# A minibinder against the ferredoxin-type protein NapF

The surface of NapF covered by this binder consisted mostly of loops. It offered exposed backbone, small side chains, prolines and cysteines, with a few aromatic and charged groups among them. A helical minibinder of 63 residues lay across it. All structures and binding effects described here were predicted by computation, and none was measured in a laboratory.

Target sequence: MTTQHSRRDFLRGQPTRPSAPLMRPPGAQSGFSQLCNGCGACARACPEALIIRHEIRQEGPAGGSTPVVDFSKAACTFCGACAAACETGALRSEAVSDWPWRAVITDSCLSLNGISCRSCEDACAPRAIRFRLMTGGRAAPELDTAQCTGCGACAATCPAGAVAFERPAPVAEGSG

Starting binder: SESRRLIREFKRELFKARKNKKAMLRAYKKYEKKVEKLSPEERKRALRAIKNELKFYMKRFGW

The binder's first helix ran past target residues E48, T77 and D122 to R127. Its third helix covered P47, T77 to C79, V96 to W99, A146 and Q147. Below, P47, E48 and all residues numbered above 63 belong to the target, and the rest to the binder. Each mutant was made from, and compared with, the best design so far, called the incumbent.

1. The pair R4->S and R8->E was computed to be strongly unfavorable, and no reliable pose emerged. In the first helix, R4 had formed a salt bridge with target E48, and R8 had hydrogen-bonded to the backbone of D122 and A123. Serine cannot form that bridge, and glutamate cannot donate to backbone carbonyls. Either change could have been responsible.

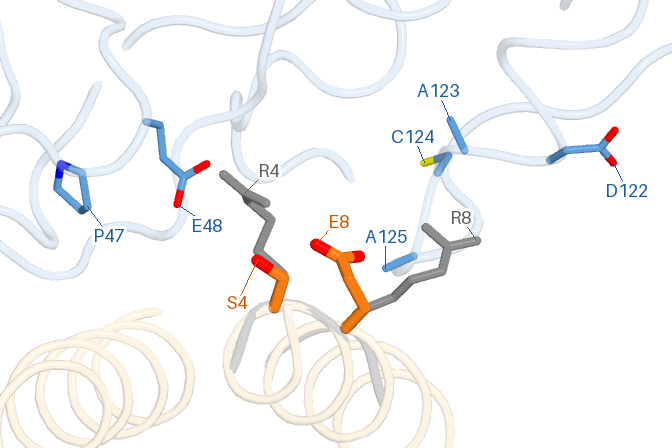
R4->S and R8->E laid onto the earlier design's pose near target E48, D122 and A123, with old side chains gray, new ones orange and target residues blue. Dashes in these pictures mark polar contacts in a single prediction; the text counts only contacts that most of the models share.

2. E53->N, in the third helix, was computed to be strongly favorable and became the incumbent. The glutamate had only grazed target F78 and T149, whereas asparagine hydrogen-bonded to the backbone of T77. A short, neutral amide probably suited this loop better than a charge without a partner. Elsewhere, binder K11 gained a hydrogen bond to T149, Y57 settled against T149, and F56 shifted from F78 and W99 to R102.

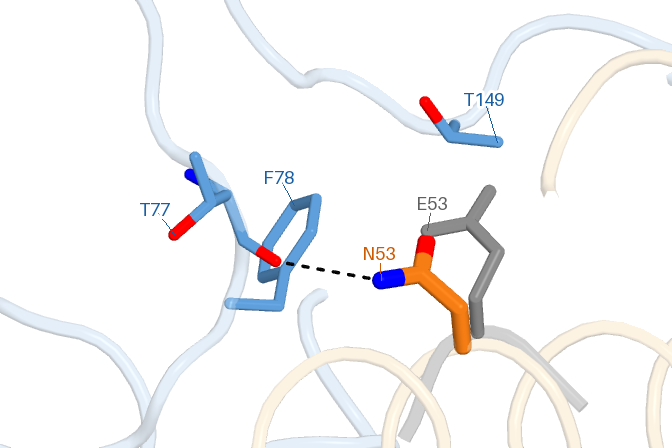
E53->N beside target T77, F78 and T149.

3. K11->R was computed to be unfavorable. This first-helix lysine had rested on target A125 and hydrogen-bonded to T149. Arginine reached instead for the backbone of C76 and the side chain of F78, while binder R4 lost contact with E48 and R45 with C79. The charge was unchanged, so the larger head group may have disturbed the fit.

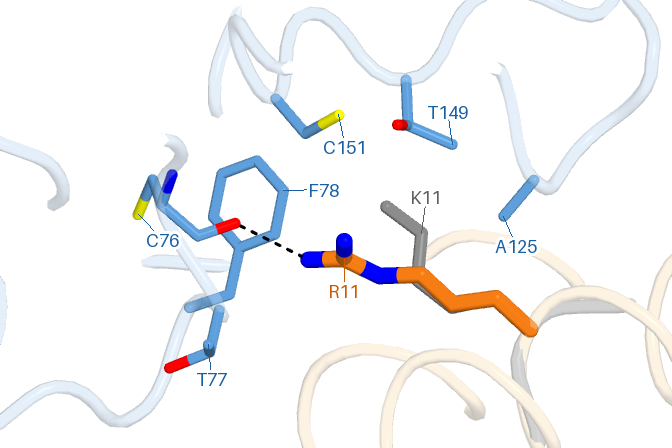
K11->R among target C76, F78, A125 and T149.

4. A large unfavorable effect was computed for N52->E with K59->L, which left the pose uncertain. In the third helix, N52 had hydrogen-bonded to the backbone of target F78 and lain against V96. K59 had made a hydrogen bond to S97 and a salt bridge with D98. Glutamate lacks the amide donor and leucine has no polar group, so both sets of interactions were plausibly compromised.

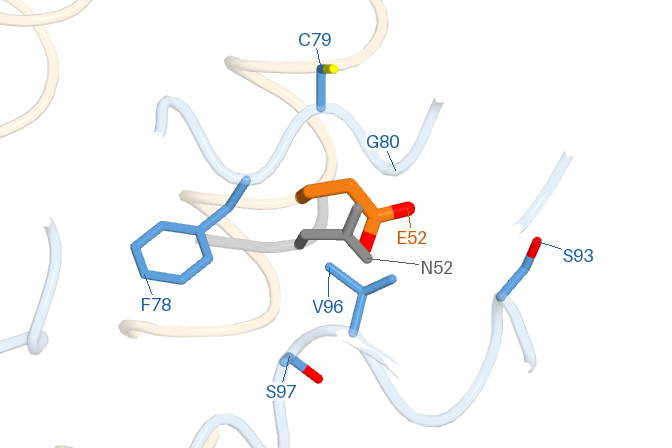
N52->E near target F78, V96 and S97.

5. F15->M together with N52->Q was computed to be very unfavorable, and the binder could not be placed with confidence. The ring of F15, in the first helix, had covered target P126 and Q147. Glutamine kept the amide of N52 but carried it one carbon farther out, perhaps too far for the F78 backbone. That effect could not be separated from the loss of the ring.

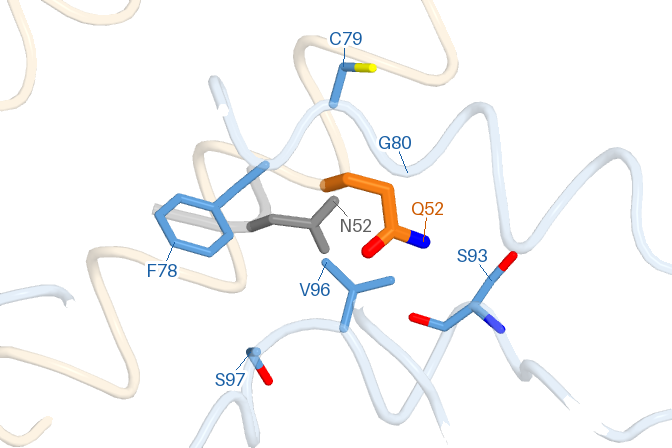
N52->Q near target F78, C79 and V96.

6. For F56->Y, the computed effect was strongly unfavorable. The third-helix phenylalanine had lain against target R102 and T149. Tyrosine kept T149, touched S97 and hydrogen-bonded to R102, while binder K11 lost its bond to T149. Accommodating the hydroxyl may have strained the packing, although the contacts alone did not explain so large a penalty.

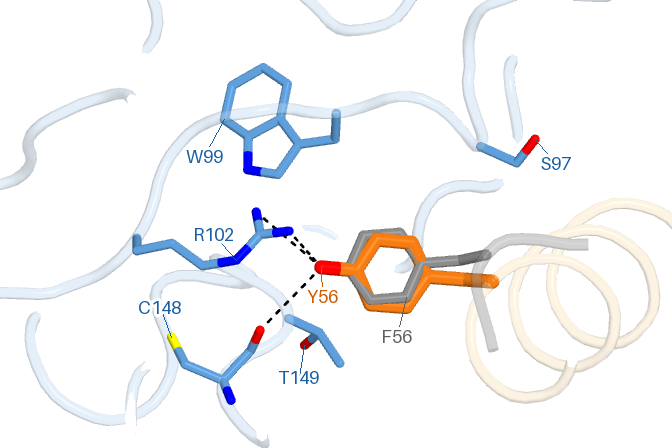
F56->Y among target S97, R102 and T149.

7. F56->Y combined with F61->Y was computed to be unfavorable. Y56 again hydrogen-bonded to target R102 and touched T149. Position 61, late in the third helix, went from no steady contact to brushing Q147. Binder K11 and K59 lost their hydrogen bonds to T149 and S97, and R60 moved away from the like-charged R102. The penalty was smaller than for F56->Y alone, possibly because that repulsion eased.

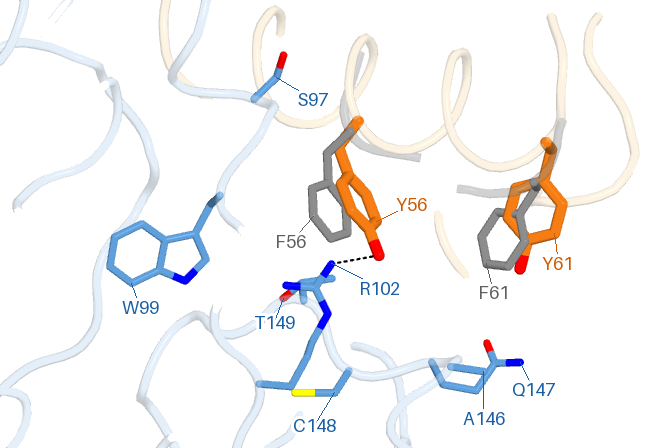
F56->Y and F61->Y near target S97, R102, Q147 and T149.

8. The mutant carrying F15->R and A49->I was computed to be highly unfavorable. R15 hydrogen-bonded to the backbone of target A125 and lay on P126 and R127, bringing like charges together. In the third helix, isoleucine touched T77 and C79, as alanine had. Binder R45 gained a salt bridge with E48 and K59 touched D98, but R4, I7 and R8 lost contacts with E48, T77 and D122. Repulsion or added bulk may have lifted the first helix.

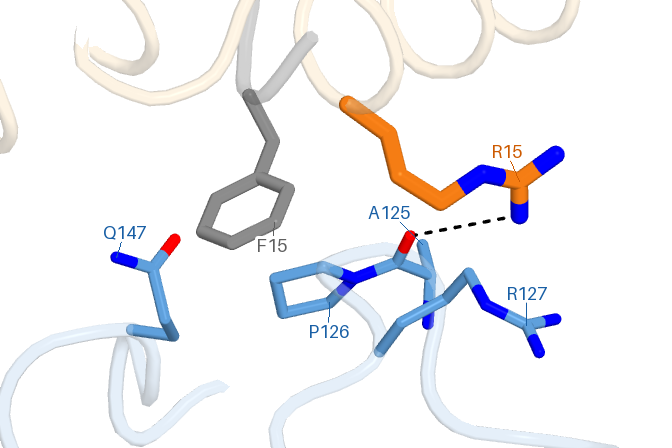
F15->R beside target A125, P126 and R127.

9. R45->N with F56->E was computed to be strongly unfavorable. In the third helix, R45 had spanned target P47 and C79, and the shorter asparagine reached only C79. E56 formed a salt bridge with R102 but gave up the ring's packing on T149. Binder R4, R8 and K11 also lost contacts. The new charge pair apparently could not repay these losses.

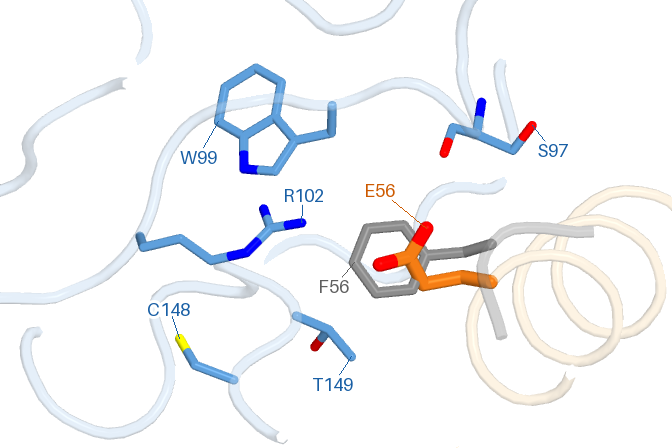
F56->E near target R102 and T149.

10. The computed outcome of R12->V plus Y57->F was also very unfavorable. In the first helix, valine kept the contact with target A125 and removed a positive charge near R127. In the third, phenylalanine touched T149, as tyrosine had. Binder R4 lost E48 and K11 lost its bond to T149. These modest changes left the size of the penalty unexplained, though valine's poor helix propensity may have contributed.

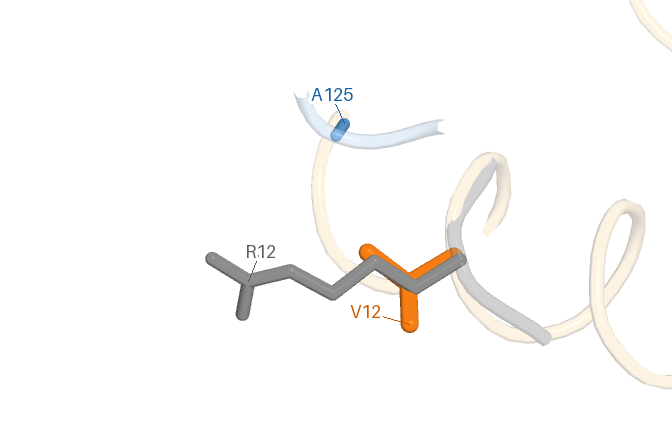
R12->V beside target A125.

11. K11->Y and F15->W together were computed to be strongly unfavorable, and gave no dependable pose. The lysine had contacted target A125 and T149, and the phenylalanine P126 and Q147. Enlarging both residues, one helical turn apart, may have crowded the loop around A125. The mutant did not show whether either would be tolerated alone.

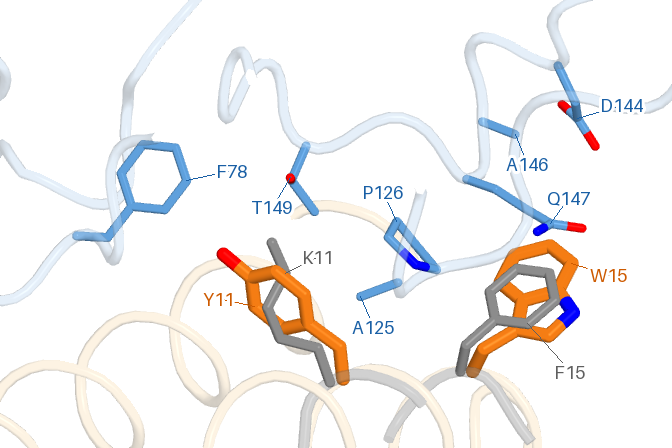
K11->Y and F15->W near target A125, P126, Q147 and T149.

12. With N52->M and K59->P, the effect was computed to be highly unfavorable, and the pose was again unresolved. Methionine could not replace the amide's bond to the target F78 backbone. Proline removed the amine that had engaged S97 and D98, and it probably distorted the third helix as well.

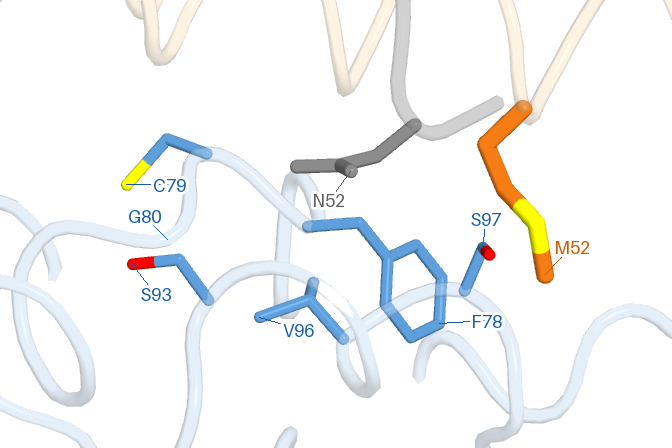
N52->M near target F78, V96 and S97.

13. K11->R paired with F15->N was computed to be unfavorable. R11 again left target A125 and T149 for C76 and F78, and binder R45 again lost C79. N15 gave up the ring's contact with Q147 but stayed on P126 and hydrogen-bonded to its backbone. The outcome resembled that of K11->R alone, suggesting that this bond partly made up for the missing ring.

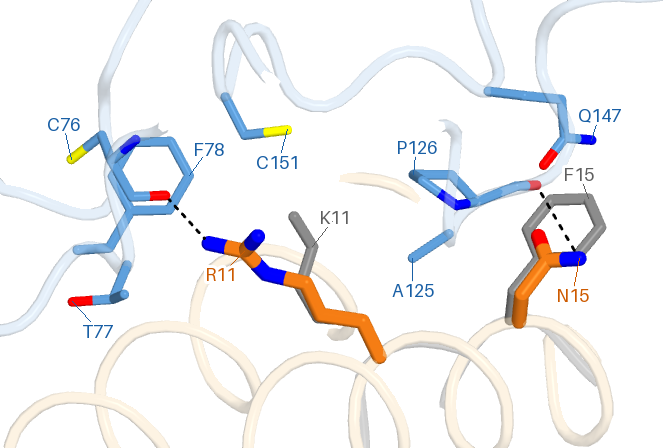
K11->R and F15->N near target C76, F78, A125 and P126.

14. F15->Y with R60->S was computed to be strongly favorable, and this mutant became the incumbent, retaining N53. Tyrosine extended the ring's coverage from target P126 and Q147 to R127. In the third helix, R60 had hydrogen-bonded to the backbone of T145, A146 and C148, but close to the positive R102. Serine merely brushed A146. Binder Y57 now lay on Q147 and bonded to its backbone, while R8 lost A123 and K11 lost its bond to T149. Broader ring contact, relief of repulsion or room for Y57 could each have contributed.

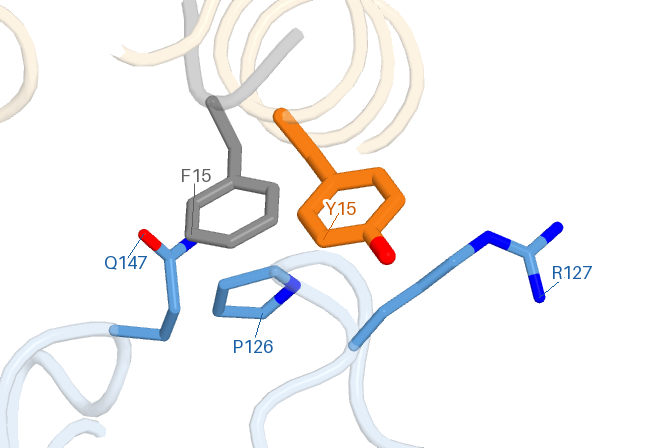
F15->Y against target P126, R127 and Q147.

15. A favorable effect was computed for Y15->W with F56->M, and both mutations passed into the new incumbent. Tryptophan left target Q147 but kept P126 and R127, and hydrogen-bonded to the P126 backbone. F56 had by now lain against F78, S97, W99 and T149, and methionine kept all but W99. Binder Y57 gained P126, while R8 lost its contacts with D122, A123 and A125. The indole's donor or methionine's flexibility may have improved the fit. The result also cast suspicion on Y11, or on the pairing, in mutant 11.

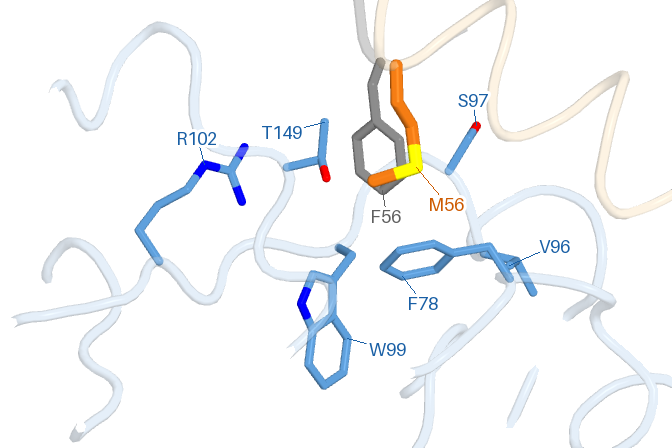
F56->M among target F78, S97, W99 and T149.

16. W15->L and N52->I were jointly computed to be very unfavorable, with no trustworthy pose. Tryptophan had bonded to the backbone of target P126, and asparagine to that of F78 while touching V96 and S97. Neither aliphatic side chain could make such a bond, and leucine also offered less surface to P126 and R127.

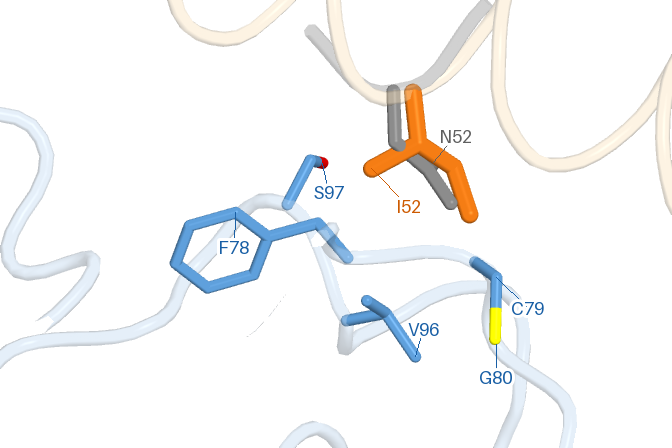
W15->L was paired with N52->I, shown here near target F78, V96 and S97.

17. The combination of N52->T and F61->Y was computed to be unfavorable. Threonine fitted against target F78, V96 and S97 but lacked asparagine's hydrogen bond to the F78 backbone. Y61 rested on Q147, as F61 now did in the incumbent. The missing bond was the likelier cause, although the mutations were not separated.

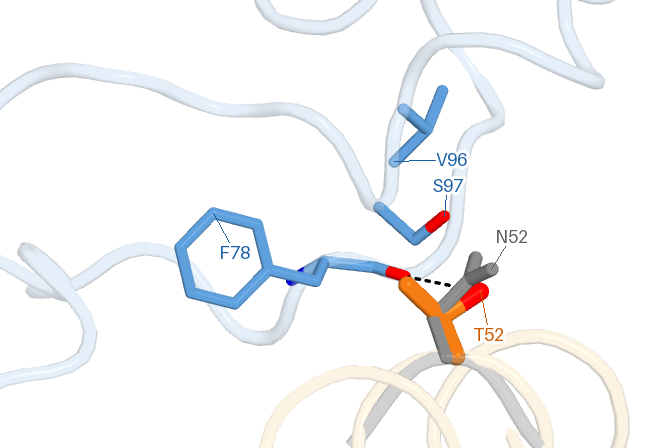
N52->T against target F78, V96 and S97.

18. K11->Q with F61->Y was computed to be about neutral, so the incumbent stood. Glutamine lay on target A125 as lysine had, tyrosine stayed on Q147, and binder K59 gained a salt bridge with D98. Position 11 seemed not to need a charge. The apparent tolerance of Y61 also pointed to T52 as the liability in mutant 17.

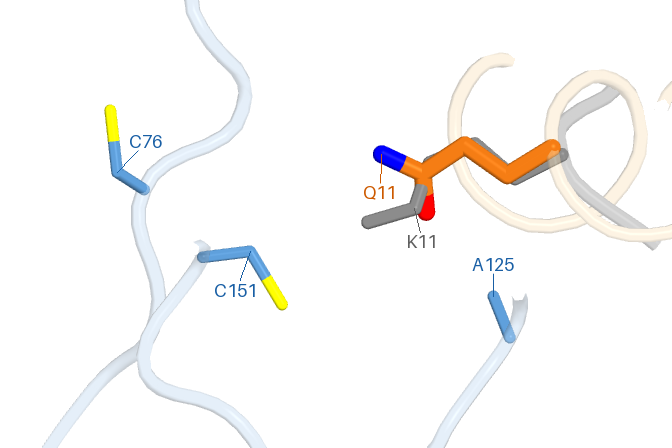
K11->Q beside target C76, A125 and C151.

The best design overall was mutant 15, which differed from the start by F15->W, E53->N, F56->M and R60->S. It was computed to be far more favorable than the starting binder, and its interface was modelled with confidence.

Final binder: SESRRLIREFKRELWKARKNKKAMLRAYKKYEKKVEKLSPEERKRALRAIKNNLKMYMKSFGW

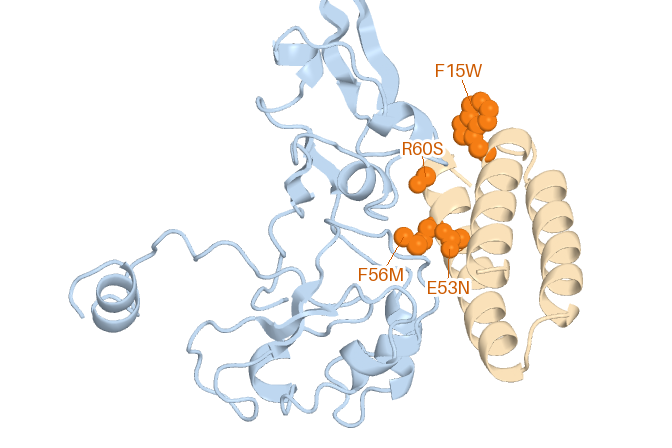
The final complex, with the target pale blue, the binder pale orange and the side chains that differ from the start as orange spheres.

The predictions favored a binder that met NapF's exposed backbone with well-placed hydrogen-bonding groups. N53, the only improvement isolated by a single mutation, engaged target T77. N52 engaged F78, and every mutant that replaced it fared worse, though each carried a second change. Binder R48 continued this row at C79.

Around that core, the predictions favored a large aromatic at position 15, ideally tryptophan, over target P126 and R127, and a nonpolar side chain such as methionine at 56, between F78, S97 and T149. Serine at 60 and a slender lysine or glutamine at 11 also suited the modelled site. Binder R4 at E48, R45 and A49 at C79, Y57 at P126 and T149, and F61 at Q147 completed the main contacts, although none was tested alone.

The predictions disfavored glutamate at 53, tyrosine at 56 and arginine at 11. Less certainly, they argued against glutamate at 56, proline in the third helix, and arginines at 15 or 60, close to target R127 and R102. A new hydrogen bond or salt bridge did not by itself improve predicted binding, and several came at the expense of contacts elsewhere.